# Substitutions in a nanobody designed against Weissella LicB_1

Target, the LicB_1 protein from Weissella (possibly a single domain of it): MTKRIVLVDAAGMSISMLANKMNEAAQAESLDVTTIGVSDSAARDQIATDQPIVIMIAPQVKYMHQRYEDDYGKDYPVVDINMMDYGMMRGANILHAALDAERA

Starting nanobody (VHH, 119 residues): QLQLVESGGGLVQPGGSLRLSCEASGFTFSSSGMGWYRQAPGKQRELVAFIFSSGLTFYADSVKGRFTISRDNAKNTVYLQMNSLRPEDTAIYYCAAGLYVSGGNHLYWGKGTPVTVSS

Modelled complex:
């Protein structure tokens, strides 16, 4: 089964670009993992559909972390994206952080 | 041993109602998201409704306002109340449990309960 990662941000092209960078890293490493970035308003639909291994919260919406933990944390790990990695679009670093957050 | 046992399917006229039940065992029900999926002949299985451990719900656009998912953690049971049924709702309905196990979050399926909406 393909593993799914859901990234949550306010909106805009940055989260889509980051998801693309993470997917490029996954392909380069031959990992069967697909990342999609969504806004908060689309997150419930995406999480229900994708059944992700981890939900990652962008720095711009870190204030929503507790709400995501309350709503989804029993079902899925919820983690913050490292601010420096987000700002520098370090897709491989963020991908590996997501995989490290996966429950063993 | 994980088990999901669906019941409540059957034949019903358009405009009618059915209530599906799925009794679960072999895992911690209250910590798992639960869902209903359906598969019509020749179609891919599709998500109909999902209820997270928190109680938040999701519905496919095609069933919003007509279907209601709920859970009873004391009975380890998830329900799908289906109102205003249409012929296009005809499908096999599968209960699904989301379990986070080694290798990621997985959906586990029941055997399904058939629903036919026809005159």
């Amino acid at each position: 089964m393909t593993k799914r990662i859901v990234l949550v941000d306010a909106a805009g092209m940055s989260i889509s670009m980051l998801a693309n960078k993470m997917n490029e890293a996954a392909q380069a490493e031959s990992l069967d993992v697909t990342t999609i970035g969504v806004s908060d308003s689309a997150a419930r639909d995406q999480i229900a559909t994708d059944q992700p291994i981890v939900i990652m919260i962008a720095p711009q919406v870190k204030y929503m972390h507790q709400r995501y933990e309350d709503d989804y944390g029993k079902d899925y790990p919820v983690v913050d994206i490292n601010m420096m990695d987000y700002g520098m679009m370090r897709g491989a670093n963020i991908l590996h952080a997501a995989l490290d957050a996966e429950r063993a | 041993q994980l088990q999901l046992v669906e019941s409540g399917g059957g034949l019903v006229q358009p405009g009618g109602s059915l209530r599906l039940s799925c009794e679960a065992s072999g895992f911690t029900f209250s910590s798992s998201g639960m869902g209903w999926y359906r598969q019509a002949p020749g179609k891919q299985r599709e998500l109909v409704a999902f209820i997270f451990s928190s109680g938040l719900t999701f519905y496919a656009d095609s069933v919003k306002g007509r279907f209601t998912i709920s859970r009873d953690n004391a009975k380890n049971t998830v329900y799908l109340q289906m109102n205003s049924l249409r012929p296009e709702d005809t499908a096999i309905y599968y209960c699904a449990a989301g379990l986070y196990v080694s290798g990621g979050n997985h959906l586990y399926w029941g055997k399904g309960t058939p629903v036919t909406v026809s005159s």

The site centred on two helical stretches of the target, R44 to T49 and D70 to D75, and the loop residues Q51, Y76 and P77. The nanobody's CDR2 lay across both helices. Its F52 packed against target I47, A48, Y72 and Y76, flanked by binder L56 and F58, while binder G33 (CDR1) and S53 hydrogen-bonded to target D75. CDR3 reached target Q51, Y76, P77 and both ends of the target chain.

All structures and binding effects described here were computed, and none was measured. Numbering is sequential along each chain and follows no antibody scheme. Each mutant was made from, and compared with, the best design so far, called the parent.

## Mutant 1: S53N and T57D

S53N with T57D, compared with the parent, was predicted to reduce affinity for the target sharply. In the parent's CDR2, S53 had packed against target K74 and hydrogen-bonded to target D75 through both backbone and side chain. The binder T57 backbone had bonded to target R44. The mutant could not be placed reliably on the target, and this pair alone could not show which substitution was responsible.

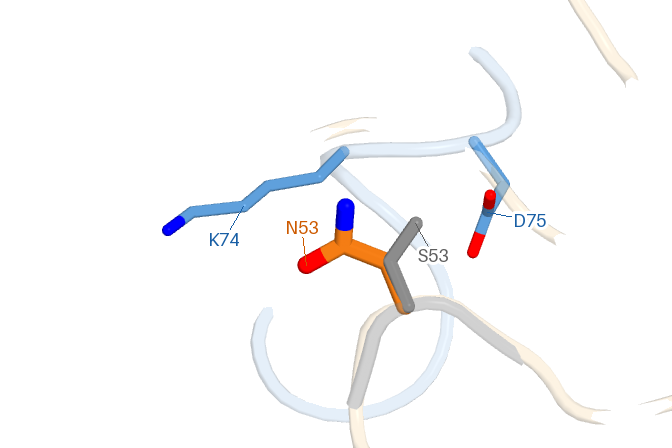
S53N beside target K74 and D75, with the old side chain in gray, the new one in orange and target residues in blue. Dashes in these pictures mark polar contacts in a single prediction; the text counts only contacts that most of the models share.

## Mutant 2: L56N

The model suggested that L56N left affinity far lower than before. This CDR2 leucine had rested against target R44, D71 and Y72, and with asparagine no dependable binding mode emerged. A polar amide was probably a poor replacement for a hydrocarbon next to the tyrosine ring and the arginine's aliphatic stem.

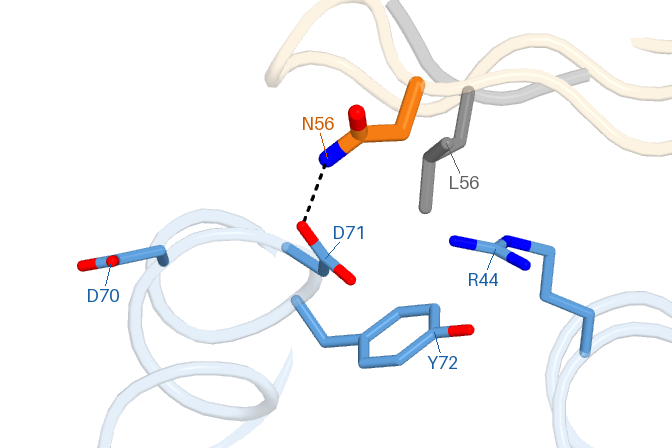
L56N with target R44, D70, D71 and Y72.

## Mutant 3: L56H

With L56H, the predicted association with the target deteriorated severely. Histidine could in principle stack with target R44 or hydrogen-bond to target D71, but the complex was too uncertain to show either. A flat, polar ring may have fitted badly where the branched leucine had been.

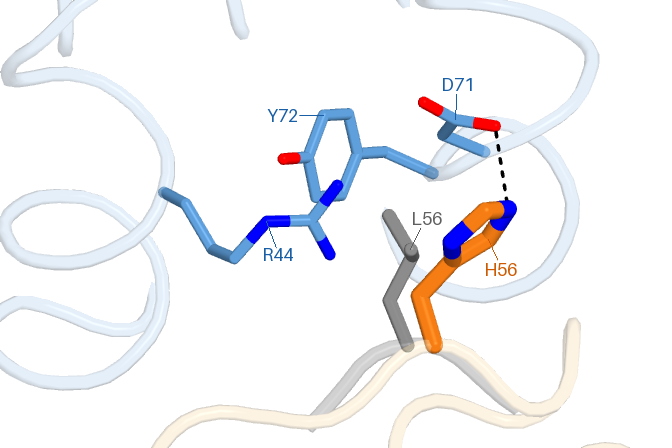
L56H with target R44, D71 and Y72.

## Mutant 4: L56Y

Relative to the parent, L56Y was predicted to weaken binding greatly. Tyrosine offered more surface to target R44, D71 and Y72, yet the nanobody had no well-defined position. Together with the asparagine and histidine results, this suggested that leucine's shape mattered as well as its hydrophobicity.

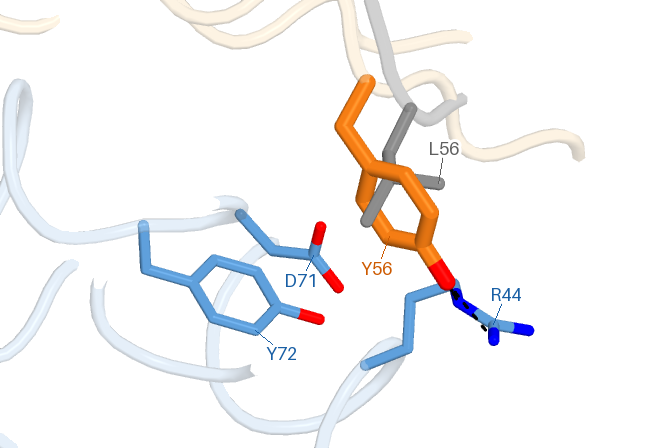
L56Y beside target R44, D71 and Y72.

## Mutant 5: G33Q

The model put affinity much lower after G33Q. The glycine backbone in CDR1 had hydrogen-bonded to target D75, and the glutamine's contacts could not be established. Such a close backbone approach probably left little room for a side chain.

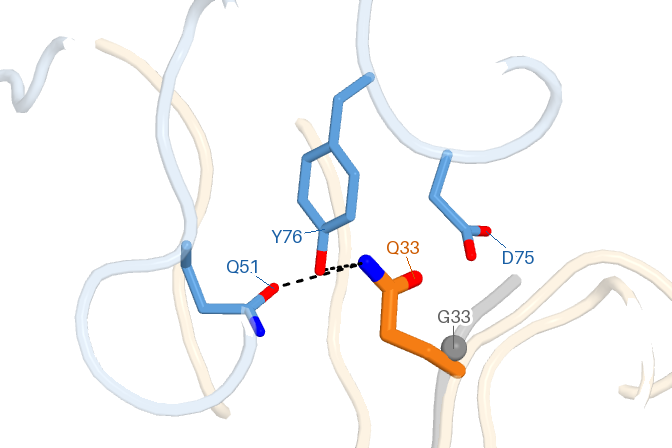
G33Q with target Q51, D75 and Y76.

## Mutant 6: G98L

With G98L, the modelled association seemed to improve. The CDR3 glycine had only grazed target Q51, whereas leucine packed against both Q51 and Y76. Elsewhere, binder Y100 lost its contact with target I53, and binder N105 lost its hydrogen bond to target Q51. Filling the space beside the target tyrosine with a nonpolar side chain apparently outweighed those losses. This mutant became the parent.

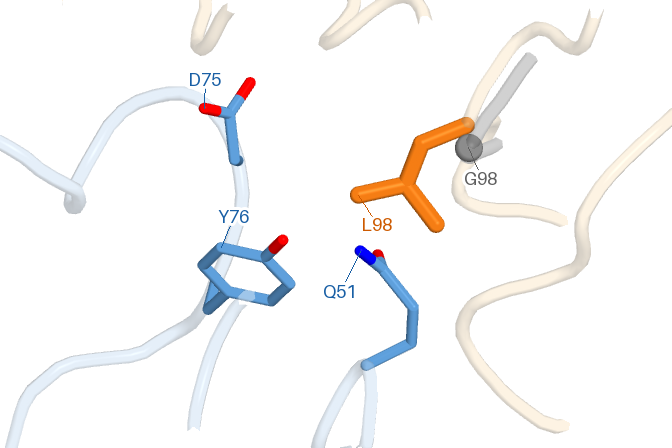
G98L with target Q51, D75 and Y76.

## Mutant 7: F58L

F58L, compared with the new parent, was predicted to cause a large drop in affinity. The CDR2 phenylalanine had lain against D45 and A48 on a target helix, and the leucine version yielded no trustworthy complex. Hydrophobicity alone seemed insufficient here, perhaps because a broad ring covered the helix surface better.

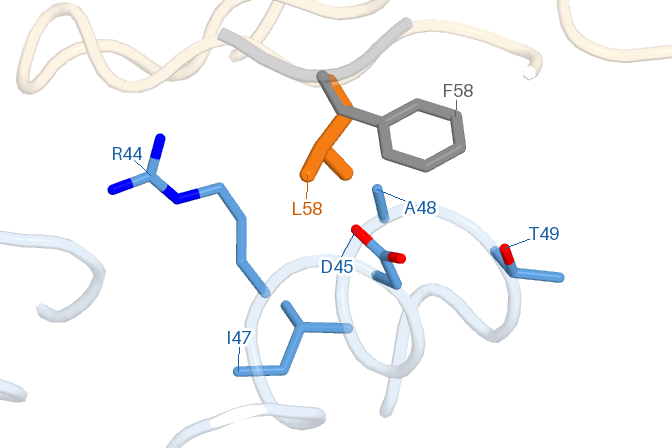
F58L overlaid on the parent's pose, with target R44, D45, I47, A48 and T49.

## Mutant 8: G103Y

The model suggested that G103Y left affinity far below the parent's. Binder G103, in CDR3, had made only glancing contact with target K3 and E102, and the mutant's placement was uncertain. Those slight contacts did not explain so large an effect.

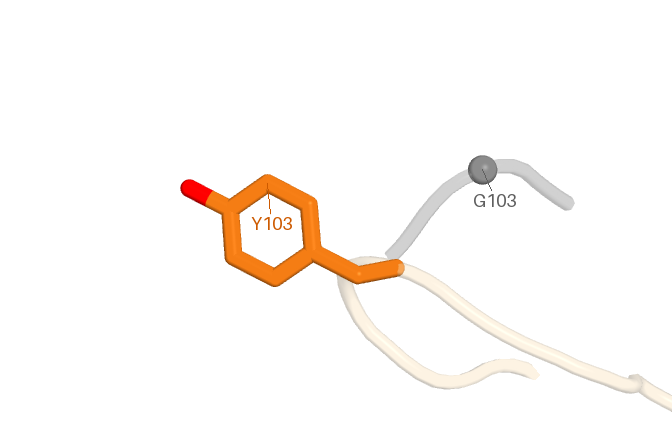
G103Y overlaid on the parent's pose, with no target residue near enough to be drawn.

## Mutant 9: G103Q

With G103Q, the computed association deteriorated steeply. No reliable complex showed whether glutamine could reach target K3 or E102. Since an aromatic and a flexible polar side chain fared alike, CDR3 may have needed a backbone conformation here that glycine adopts most easily.

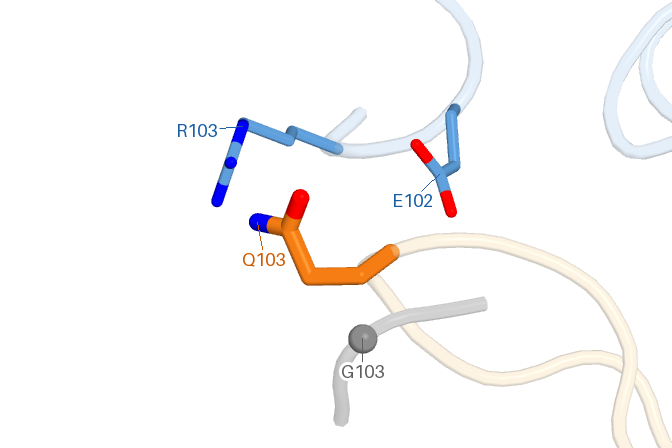
G103Q overlaid on the parent's pose, with target E102 and R103.

## Mutant 10: G33P

G33P was predicted to reduce affinity relative to the parent. Proline packed against target D75, but the backbone hydrogen bond that glycine had made to that residue was gone. Proline has no amide hydrogen to donate, and its ring was probably poor compensation beside a carboxylate.

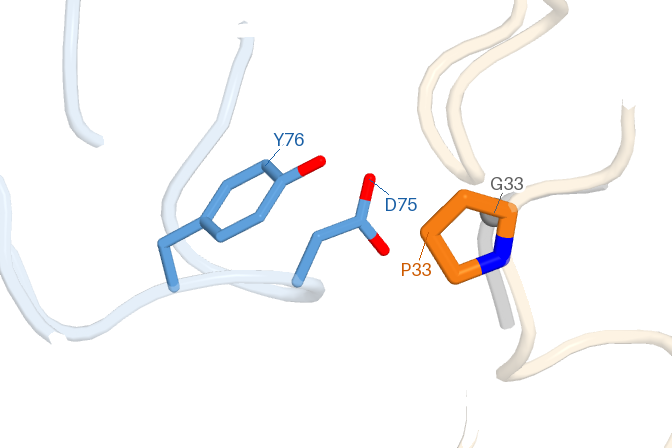
G33P with target D75 and Y76.

## Mutant 11: L99A and G104R

The model suggested that L99A and G104R together left affinity higher than before. In CDR3, position 99 made no consistent target contact as either leucine or alanine. Binder G104 had brushed target E102, and the arginine instead brushed target R103. Further away, binder F52 gained contact with target R44, and binder L98 traded target Q51 for D75.

The benefit may have come from a small resettling of the interface, but it could not be assigned to either substitution. Both were carried forward.

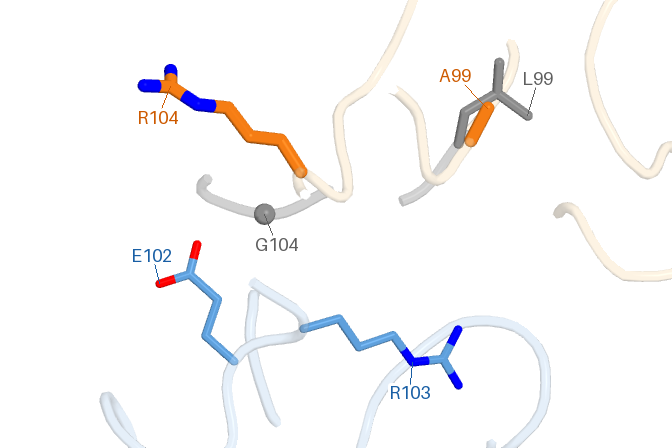
G104R and L99A with target E102 and R103.

## Mutant 12: L56R

With L56R, the predicted association became much poorer. Leucine had still been packed against target R44, D71 and Y72, and the arginine mutant found no convincing orientation. Although a salt bridge to D71 was conceivable, the longer side chain would also have brought positive charge near R44 and probably disturbed the compact fit.

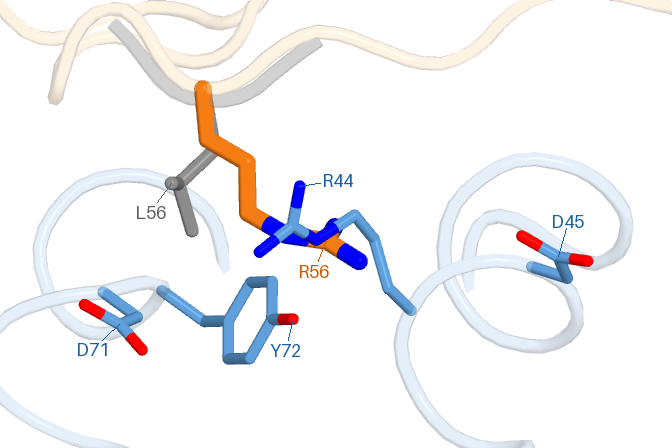
L56R overlaid on the parent's pose, with target R44, D45, D71 and Y72.

## Mutant 13: S54R and L98D

S54R with L98D, compared with the parent, was predicted to cut affinity drastically. Binder S54 had touched target D71 and hydrogen-bonded to its backbone, while binder L98 had packed against target D75 and Y76. The new contacts were unresolved. Arginine may have been too bulky, and aspartate may have been repelled by D75, but neither was tested alone.

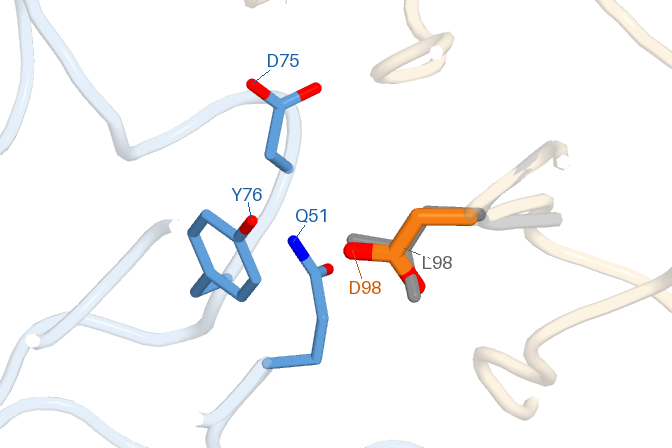
L98D overlaid on the parent's pose, with target Q51, D75 and Y76.

## Mutant 14: Y100R

The model indicated higher affinity after Y100R. The CDR3 tyrosine had packed against target R103 and hydrogen-bonded to the backbone of target A104, whereas arginine only skimmed target P77 and E102. Direct contacts therefore did not explain the gain, although longer-range attraction to acidic target residues such as E102 was plausible. This mutant became the parent.

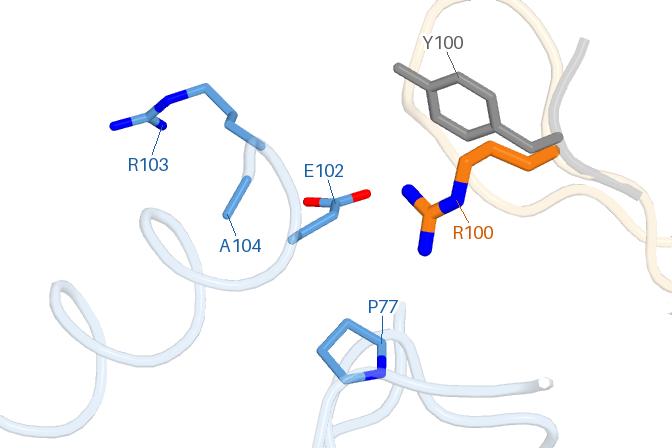
Y100R with target P77, E102, R103 and A104.

## Mutant 15: R100W

With R100W, the modelled association seemed to weaken. Tryptophan kept a marginal contact with target E102 and lost the one with P77. Both aromatic residues tried here fared worse than arginine, which suggested that positive charge was more useful than ring surface at this edge of the site.

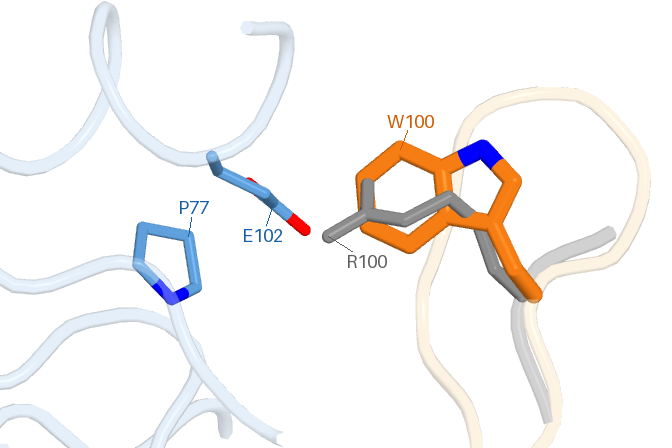
R100W with target P77 and E102.

## Mutant 16: F52L

Against the parent, F52L was predicted to lower affinity by a wide margin. The CDR2 ring had bridged both helices, touching target R44, I47 and A48 on one side and Y72 and the adjoining Y76 on the other. With leucine, the binding geometry became uncertain. The smaller side chain probably could not fill this central, largely hydrophobic patch.

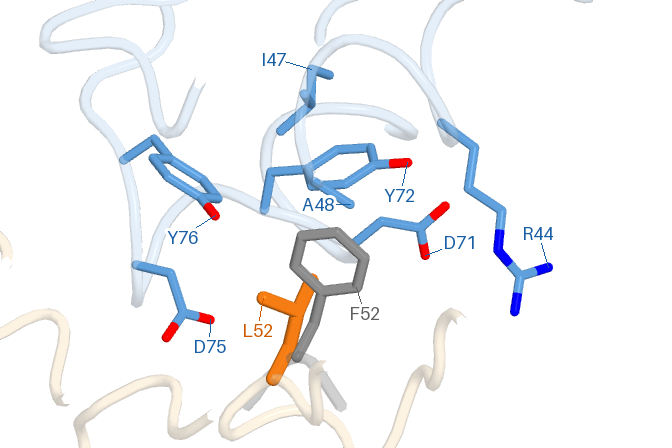
F52L among target R44, I47, A48, D71, Y72, D75 and Y76.

## Mutant 17: L56F

The model suggested that L56F left affinity much lower than before. Phenylalanine retained the contacts with target R44 and D71 but lost Y72, and binder F52 no longer packed against target R44. That even a nonpolar ring was so costly supported the inference that this position depended on leucine's size and branching.

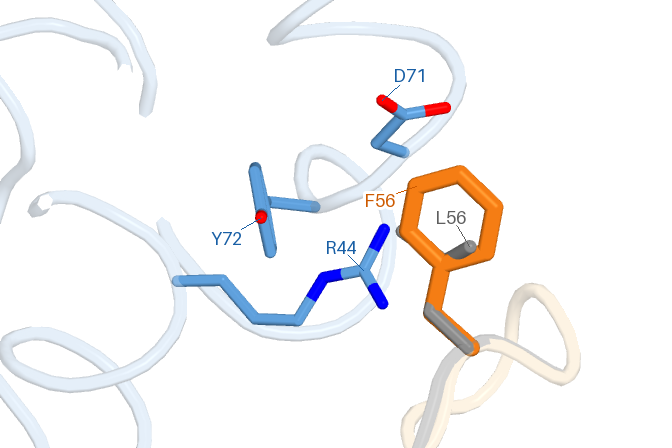
L56F with target R44, D71 and Y72.

## Mutant 18: G33S

With G33S, the computed association appeared to worsen. Serine hydrogen-bonded to target D75 through its side chain, in place of glycine's backbone bond. As with glutamine and proline, adding a side chain probably interfered with the backbone's close approach to the aspartate.

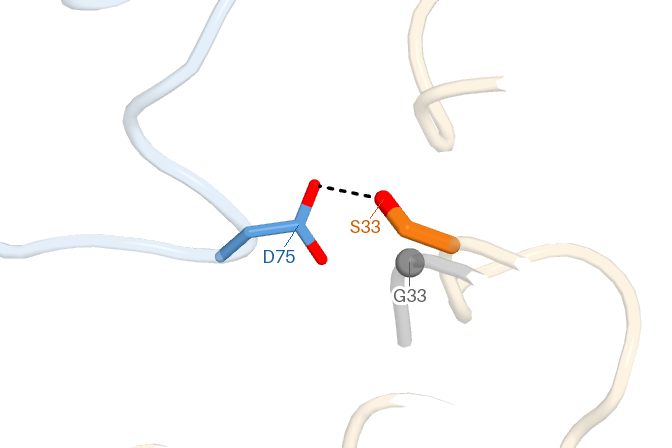
G33S beside target D75.

## Mutant 19: S53N

S53N alone, compared with the parent, was predicted to reduce affinity. Asparagine kept the packing against target K74 and the backbone bond to target D75, but lost the side-chain bond to D75. Serine's short hydroxyl seemed better placed for that carboxylate. The penalty was milder than with T57D included, although the different parents prevented a clean estimate of T57D's share.

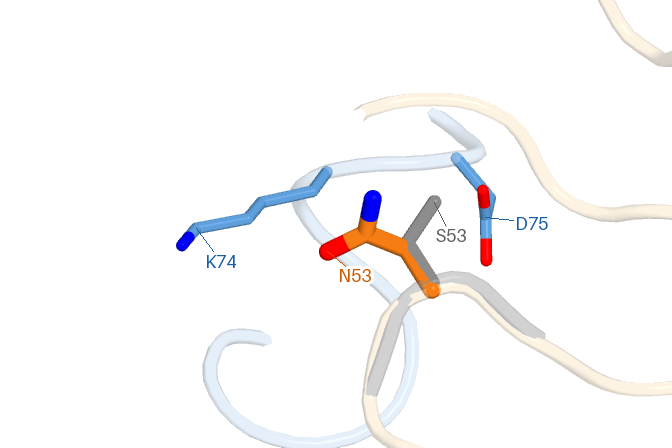
S53N with target K74 and D75.

## The final design

The best design was mutant 14, which carried G98L, L99A, Y100R and G104R, all in CDR3. It was predicted to bind far better than the starting nanobody.

Final sequence: QLQLVESGGGLVQPGGSLRLSCEASGFTFSSSGMGWYRQAPGKQRELVAFIFSSGLTFYADSVKGRFTISRDNAKNTVYLQMNSLRPEDTAIYYCAALARVSGRNHLYWGKGTPVTVSS

Its interface was modelled with confidence and retained the original CDR1 and CDR2 contacts. Binder L98 packed against target D75 and Y76, and binder N105 hydrogen-bonded to the D75 backbone. Binder R104 formed a salt bridge with target E102, though it also lay near the like charge of target K3.

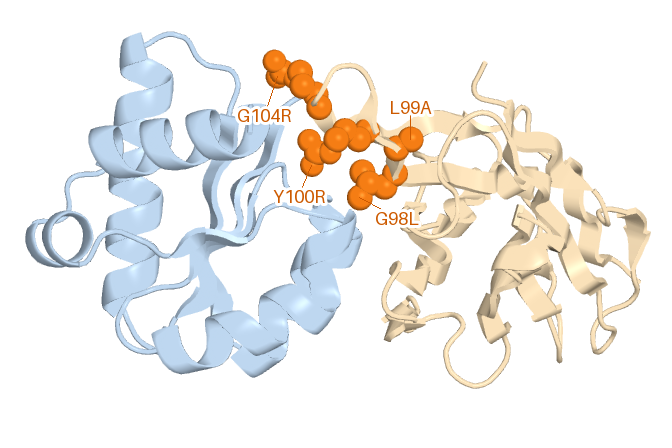
The whole final complex, with the target in pale blue, the binder in pale orange and the side chains that differ from the start as orange spheres.

## What this target wants from a binder

The predictions favored a closely fitted hydrophobic CDR2 across the two target helices, with phenylalanine at binder positions 52 and 58 and leucine at 56. Replacing either ring with leucine was strongly disfavored, as was every polar, charged or aromatic residue tried at 56. Around target D75, they favored small hydrogen-bond donors on the binder: the backbone of G33 and the hydroxyl of S53.

In CDR3, they favored leucine at 98 against target Y76, arginine over an aromatic residue at 100, and glycine over tyrosine or glutamine at 103. Binder A99 and R104 were supported only as a pair. Likewise, S54R with L98D and S53N with T57D were combinations to avoid, with only S53N predicted to be harmful on its own.